Researcher: The target is an ASCH domain-containing protein from Mycobacteriales: MATVTLERAAVMSIHPQYASAIMQGKKTIEFRKRRLASDISTVWVYATAPIKRIVGSFTIKSTVELTPEAMWKEYGTSGCIDEDAFFAYYQSGQTAIGLLVEEFAPLDRPVLLGEILPSGVPPQSFAYVDNYQWPAAVV

The starting nanobody is: DVQLVESGGGVVQPGGSLRLSCVASGYTSSIGGMGWYRQAPGKEREKVAHIYSSGRILYADSAKGRFTISRDESKNTVYLQMNSLRPEDTAAYYCRAIDVRIMDSYWGQGTLVTVSS

This is the structural model for those sequences.
Amino acid sequence: MATVTLERAAVMSIHPQYASAIMQGKKTIEFRKRRLASDISTVWVYATAPIKRIVGSFTIKSTVELTPEAMWKEYGTSGCIDEDAFFAYYQSGQTAIGLLVEEFAPLDRPVLLGEILPSGVPPQSFAYVDNYQWPAAVV
Amino acid sequence: DVQLVESGGGVVQPGGSLRLSCVASGYTSSIGGMGWYRQAPGKEREKVAHIYSSGRILYADSAKGRFTISRDESKNTVYLQMNSLRPEDTAAYYCRAIDVRIMDSYWGQGTLVTVSS
């Protein structure tokens, strides 16, 4: 039974190498520049080219906010990103946001972006959507 | 391609134990995690347990404290030790392997577990 819900999720475009690390349980924090809205606890993972599919979702355990230097010191190894790439992502004086990954839930099969996001256009950072429930998937 | 073969299912009385095995063969180098799902008659398939290649383990609430997932990498085998079995655990149990290169799954054919007196 499909129902319209007031709950929202975020859809994020994530490069396949980082999506793979989440799926392997190696990457347990997603580094961002901005907090998500406070009502968001689920992130749908759109794996970019060559995959170009929603592959599953992760739940957010908590959100941490630190300087880039402190974030790297505490969580760098959990992010599965090279040190140079991490610091290149943040500008001087910018706050680092970390979304701690609680659980990754793969879809039974990957789906096209347009099934969740009508535009079919991958977000540059993230987009908010209704938290769709797939008939055979576990959220 | 990866092939998954489950074994260890059977008929057991309430309170009993079973150990399920899932052997993966083929191109297993891109498998990022393996787990167990189950489907009881008339119900949707549900996650039971998952072990990531990193070694992290997740259990469904219904499995916590009774089931243990483990891995023998030398044999490409994942196990599900099921203790204190209840009639509600009766289901077909399926092994799932997540291929992180193509970001899709392989499924086994299932092994039947029946818990009844």

How does it sit?

Modeller: Every structure and binding outcome here is computed, not measured. In CDR3, Met103 nestles among the target's Pro16, Ala19, Ser20, Met23, Ile51 and Val55, while Arg96 and Ile98 lean on target Pro106. In CDR2, Tyr52 and Ser54 cover the target's Met23 to Lys26, where a helix ends in a loop. Framework Lys47 forms a salt bridge with target Glu103.

Researcher: What do S54F and R56Y do in CDR2?

Modeller: Predicted affinity falls sharply, and no reliable pose emerges. Ser54 hydrogen-bonds to the target backbone at Gln24 and Gly25, and Arg56 does so at target Glu102. Aromatic rings may be too bulky for this close polar fit.

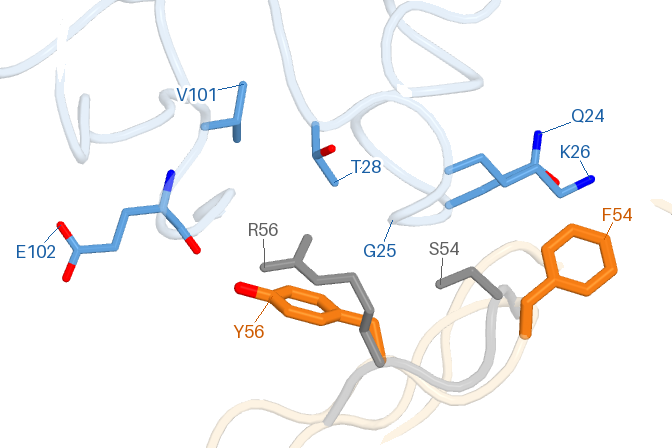
S54F and R56Y overlaid on the earlier pose near target Gln24, Gly25 and Glu102, with old side chains gray, new ones orange and target residues blue. Here and below, any dashes link polar atoms that lie close in one sampled model; the text follows the consensus of the predictions, so the two can differ.

Researcher: And S54E with I102V?

Modeller: This mutant underperforms badly in silico and cannot be placed with confidence. In CDR3, Ile102 only grazes target Ile51, so I suspect the glutamate, which may not fit where serine meets the target loop.

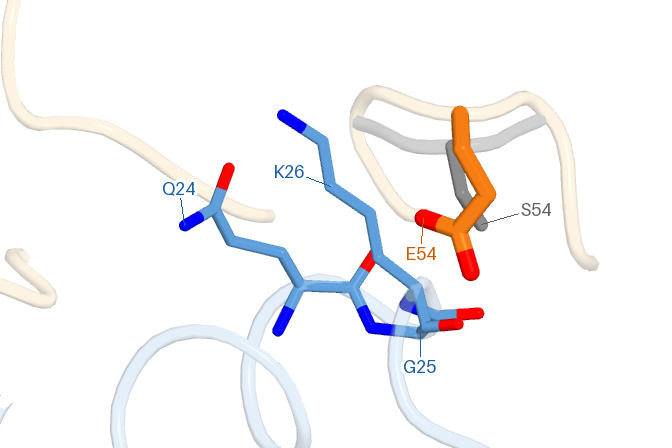
S54E overlaid on the earlier pose beside target Gln24, Gly25 and Lys26.

Researcher: What about G32Q, S54L and M103E?

Modeller: Predicted binding is greatly reduced, with no dependable pose. Burying a charge in Met103's largely hydrophobic site is probably costly. However, Ser54's hydroxyl also disappears, and CDR1's Gly32 gains bulk near target Met23 and Gln24.

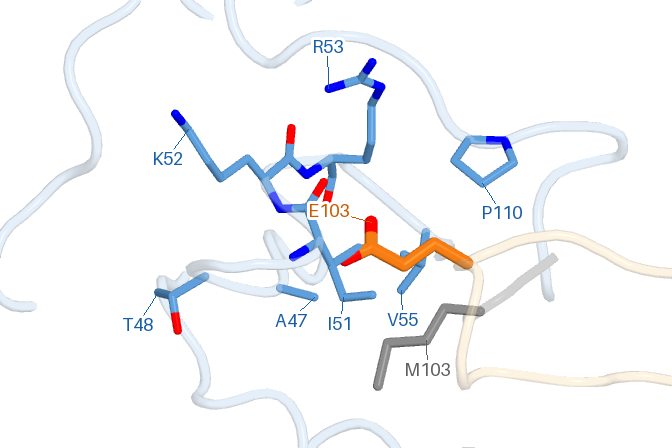
M103E overlaid on the earlier pose among target Ala47, Ile51 and Val55.

Researcher: How do Y52W, S53T and L58E fare?

Modeller: Predicted affinity rises, making this the current lead. The contacts don't explain why. Trp52 still covers target Met23 and Gln24 but lacks tyrosine's hydrogen bond to the target's Phe104 backbone. Thr53 loses serine's bond to target Gln24, and Glu58 puts a like charge beside target Glu103, where leucine rested. The binder's Ser54 loosens, while its Trp107 gains contact with target Asp108.

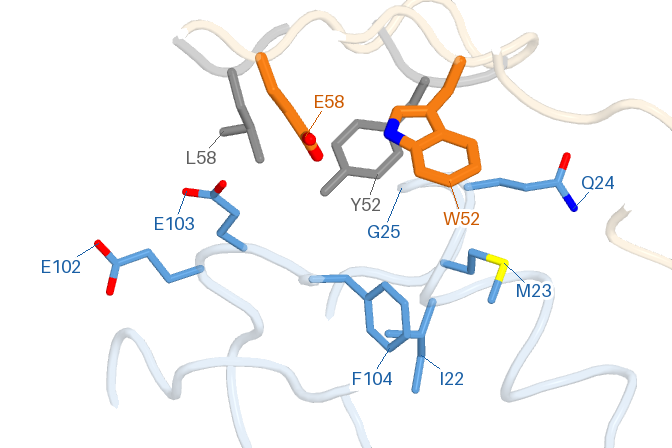
Y52W and L58E near target Met23, Gln24, Glu103 and Phe104.

Researcher: From that lead, what about R96L, R101S and I102V in CDR3?

Modeller: They are expected to reduce affinity severely, and the pose becomes uncertain. Arg96 hydrogen-bonds to the backbone of target Leu107 and Asp108, which a leucine side chain cannot do. That seems the likeliest loss, since Arg101 and Ile102 merely brush target Ile51.

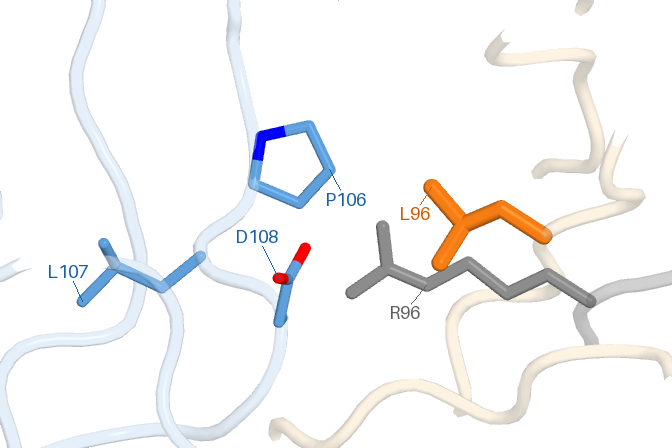
R96L beside target Pro106, Leu107 and Asp108.

Researcher: And G32Y, W52F and V100L?

Modeller: Predicted binding drops far below the current lead's, without a convincing pose. All three original residues lie against or near target Gln24. Enlarging Gly32 and Val100 while shrinking Trp52 may spoil the fit around that helix end.

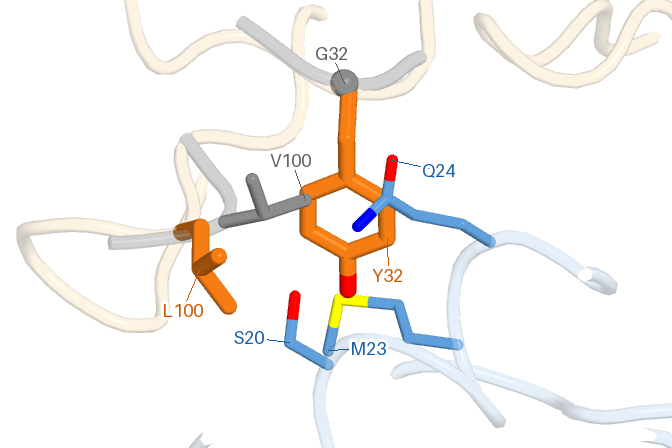
V100L and G32Y overlaid on the earlier pose near target Ser20, Met23 and Gln24.

Researcher: What happens with I98L and D104E?

Modeller: Predicted affinity falls steeply, though the contacts offer no clear reason. Leu98 keeps target Pro106 and adds Met23, while Glu104 rests on target Pro110 as aspartate does. CDR2 even regains contact with target Gly25.

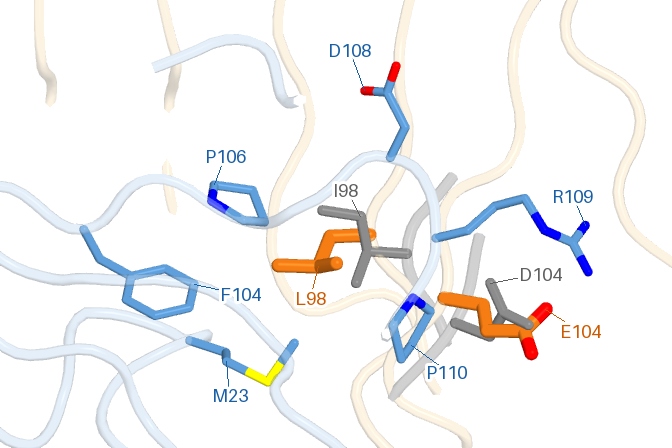
I98L and D104E near target Met23, Pro106 and Pro110.

Researcher: How about V100G, D104S and S105T?

Modeller: The mutant strongly underperforms in silico, with no trustworthy placement. It removes Val100's side chain from target Gln24, shortens the residue against target Pro110 and alters one skimming target Asp108. Glycine may also make CDR3 too flexible.

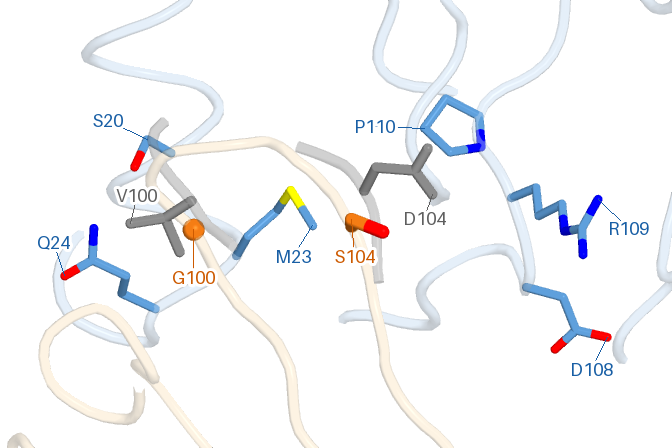
V100G and D104S near target Gln24 and Pro110.

Researcher: And S54P, I98P and R101D?

Modeller: Predicted binding is much reduced, and the pose is unresolved. In the current lead, Ser54 bonds to the target's Gln24 backbone and Ile98 meets target Pro106. Prolines could distort both binder loops, and the charge reversal near target Ile51 may contribute.

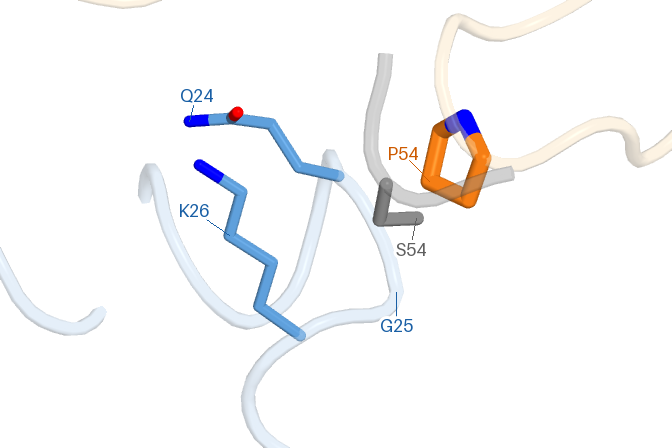
S54P beside target Gln24, Gly25 and Lys26.

Researcher: What do R56S, V100A and I102A give?

Modeller: A large fall in predicted affinity, with no settled pose. Arg56 lies against target Gly25, Val100 against target Gln24, and Ile102 just reaches target Ile51. Shortening them all probably sacrifices too much contact.

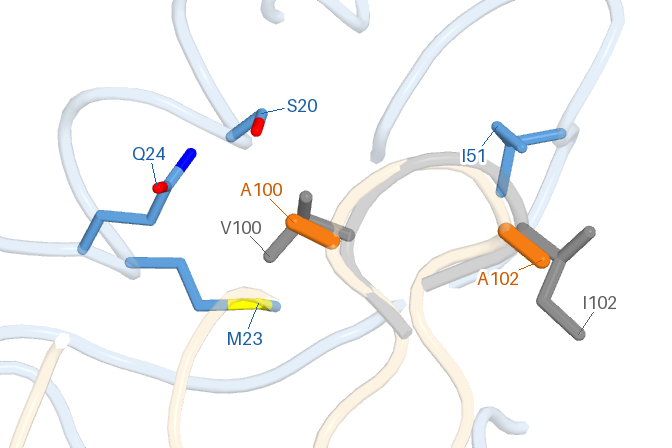
V100A and I102A overlaid on the earlier pose near target Gln24 and Ile51.

Researcher: And R96V with I98V?

Modeller: This pair is expected to reduce affinity greatly, and its placement is unreliable. Both original residues contact target Pro106. Valines may fall short of it, and cannot replace arginine's hydrogen bonds to the target backbone.

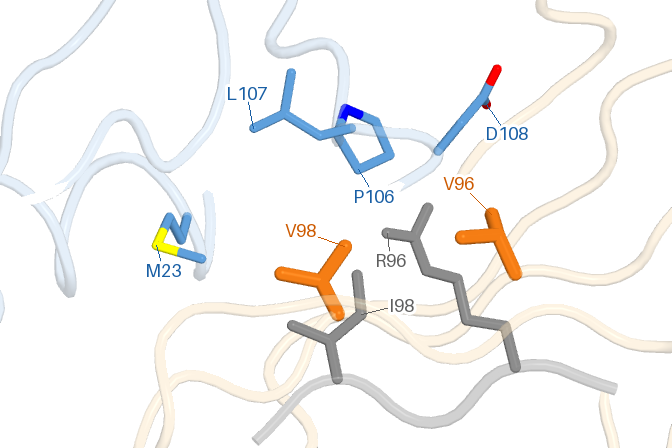
R96V and I98V near target Pro106, Leu107 and Asp108.

Researcher: What about W52Y with I98L?

Modeller: Predicted binding is improved, and this becomes the current lead. The restored tyrosine reaches target Gly25, and Ser54 recovers hydrogen bonds to target Gln24 and Gly25. Leu98 spans target Met23 and Pro106, although Trp107 leaves target Asp108. Since I98L also appears in the much poorer mutant with D104E, that loss may reflect Glu104, or Leu98 pairing badly with Trp52.

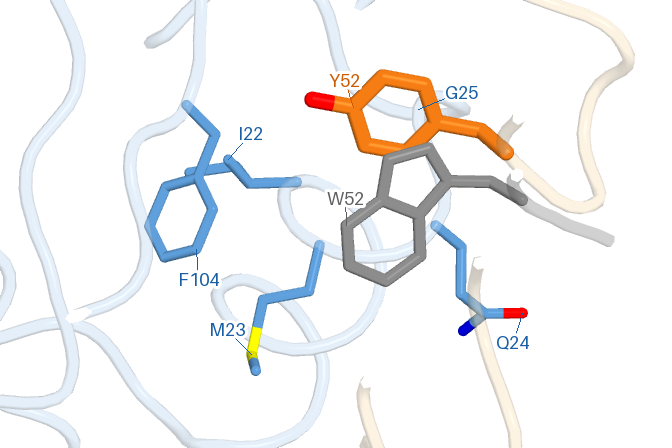
W52Y beside target Met23, Gln24 and Gly25.

Researcher: From there, how do G32V, T53A and M103L fare?

Modeller: They underperform heavily in silico, leaving no credible pose. Gly32 and Thr53 make only glancing contact around target Gln24, whereas Met103 is well embedded. Branched leucine may suit its site less than flexible methionine, though that mutation isn't isolated.

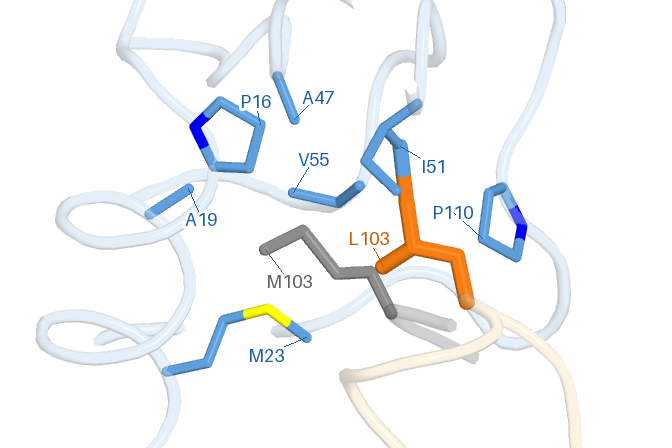
M103L among target Pro16, Ala19, Met23, Ile51 and Val55.

Researcher: And V100P, M103L and D104S?

Modeller: Predicted affinity falls a long way. Leu103 stays in methionine's site but misses target Pro16, and Ser104 only skims target Pro110. Pro100 and Thr53 gain backbone hydrogen bonds to target Ser20 and Gln24 respectively, but Ser54 loses part of its hold on the target loop. The losses apparently outweigh the gains.

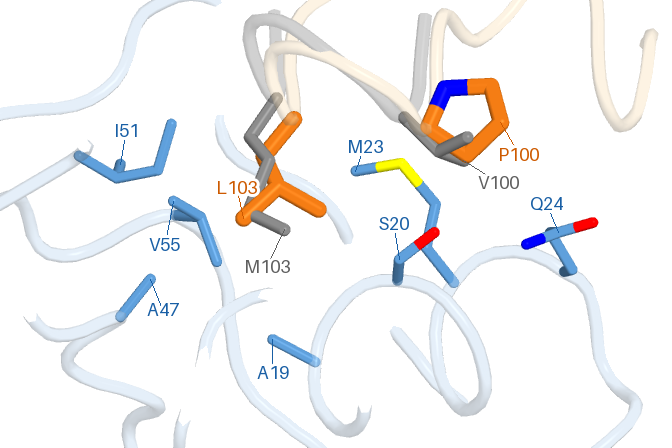
M103L and V100P near target Ser20, Met23, Gln24 and Ile51.

Researcher: What comes of G32Y, Y52F and R96T?

Modeller: Predicted binding is sharply reduced, and the nanobody shifts. Tyr32 takes over target Met23 and Gln24, Phe52 moves to target Pro106, and Thr96 keeps none of arginine's contacts. Arg56 replaces Lys47 in the salt bridge to target Glu103, while Ser54 loses its bonds to target Gln24. The new contacts seem not to compensate.

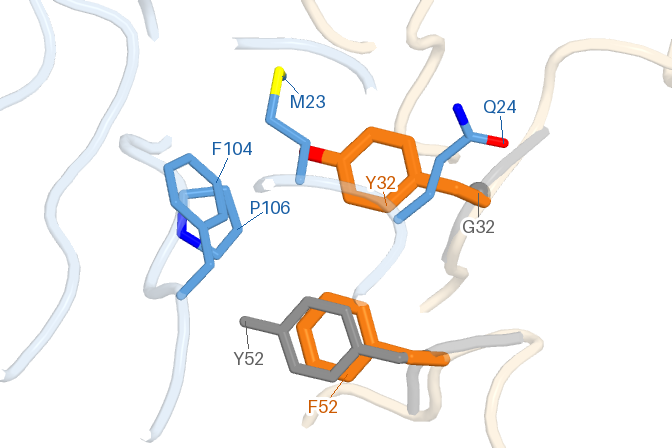
Y52F and G32Y near target Met23, Gln24 and Pro106, with the old binder overlaid on the new pose.

Researcher: Which design is best overall?

Modeller: The one carrying S53T, L58E and I98L, with Tyr52 restored. It far outperforms the start in silico, and its modelled interface is moderately confident. Its sequence is: DVQLVESGGGVVQPGGSLRLSCVASGYTSSIGGMGWYRQAPGKEREKVAHIYTSGRIEYADSAKGRFTISRDESKNTVYLQMNSLRPEDTAAYYCRALDVRIMDSYWGQGTLVTVSS

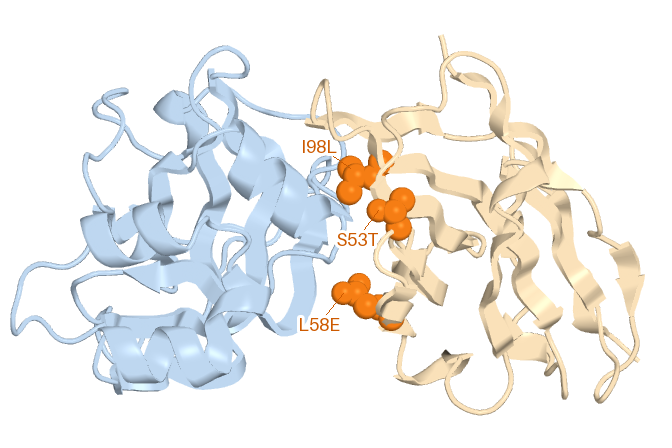
The final complex, with the target pale blue, the binder pale orange and side chains that differ from the start as orange spheres.

Researcher: What does this target want from a binder?

Modeller: The mutations come in groups, so individual preferences are inferences. In CDR3, the predictions favor flexible Met103 in the hydrophobic site, compact Val100 against the target helix, Leu98 between target Met23 and Pro106, long Arg96 reaching the target backbone, and Asp104 beside target Pro110. In CDR2, they favor aromatic Tyr52 and small, polar Ser54 around target Gln24 and Gly25, with Arg56 bonding to the backbone of target Glu102. Framework Arg45 and Lys47 supply positive partners for target Asp108 and Glu103. Thr53 and Glu58 carry forward without a clear structural explanation.

The predictions disfavor combinations that enlarge the binder's Gly32 or Ser54, replace its Met103 or Asp104, shorten its Arg96, or put proline or glycine at the loops' contact positions.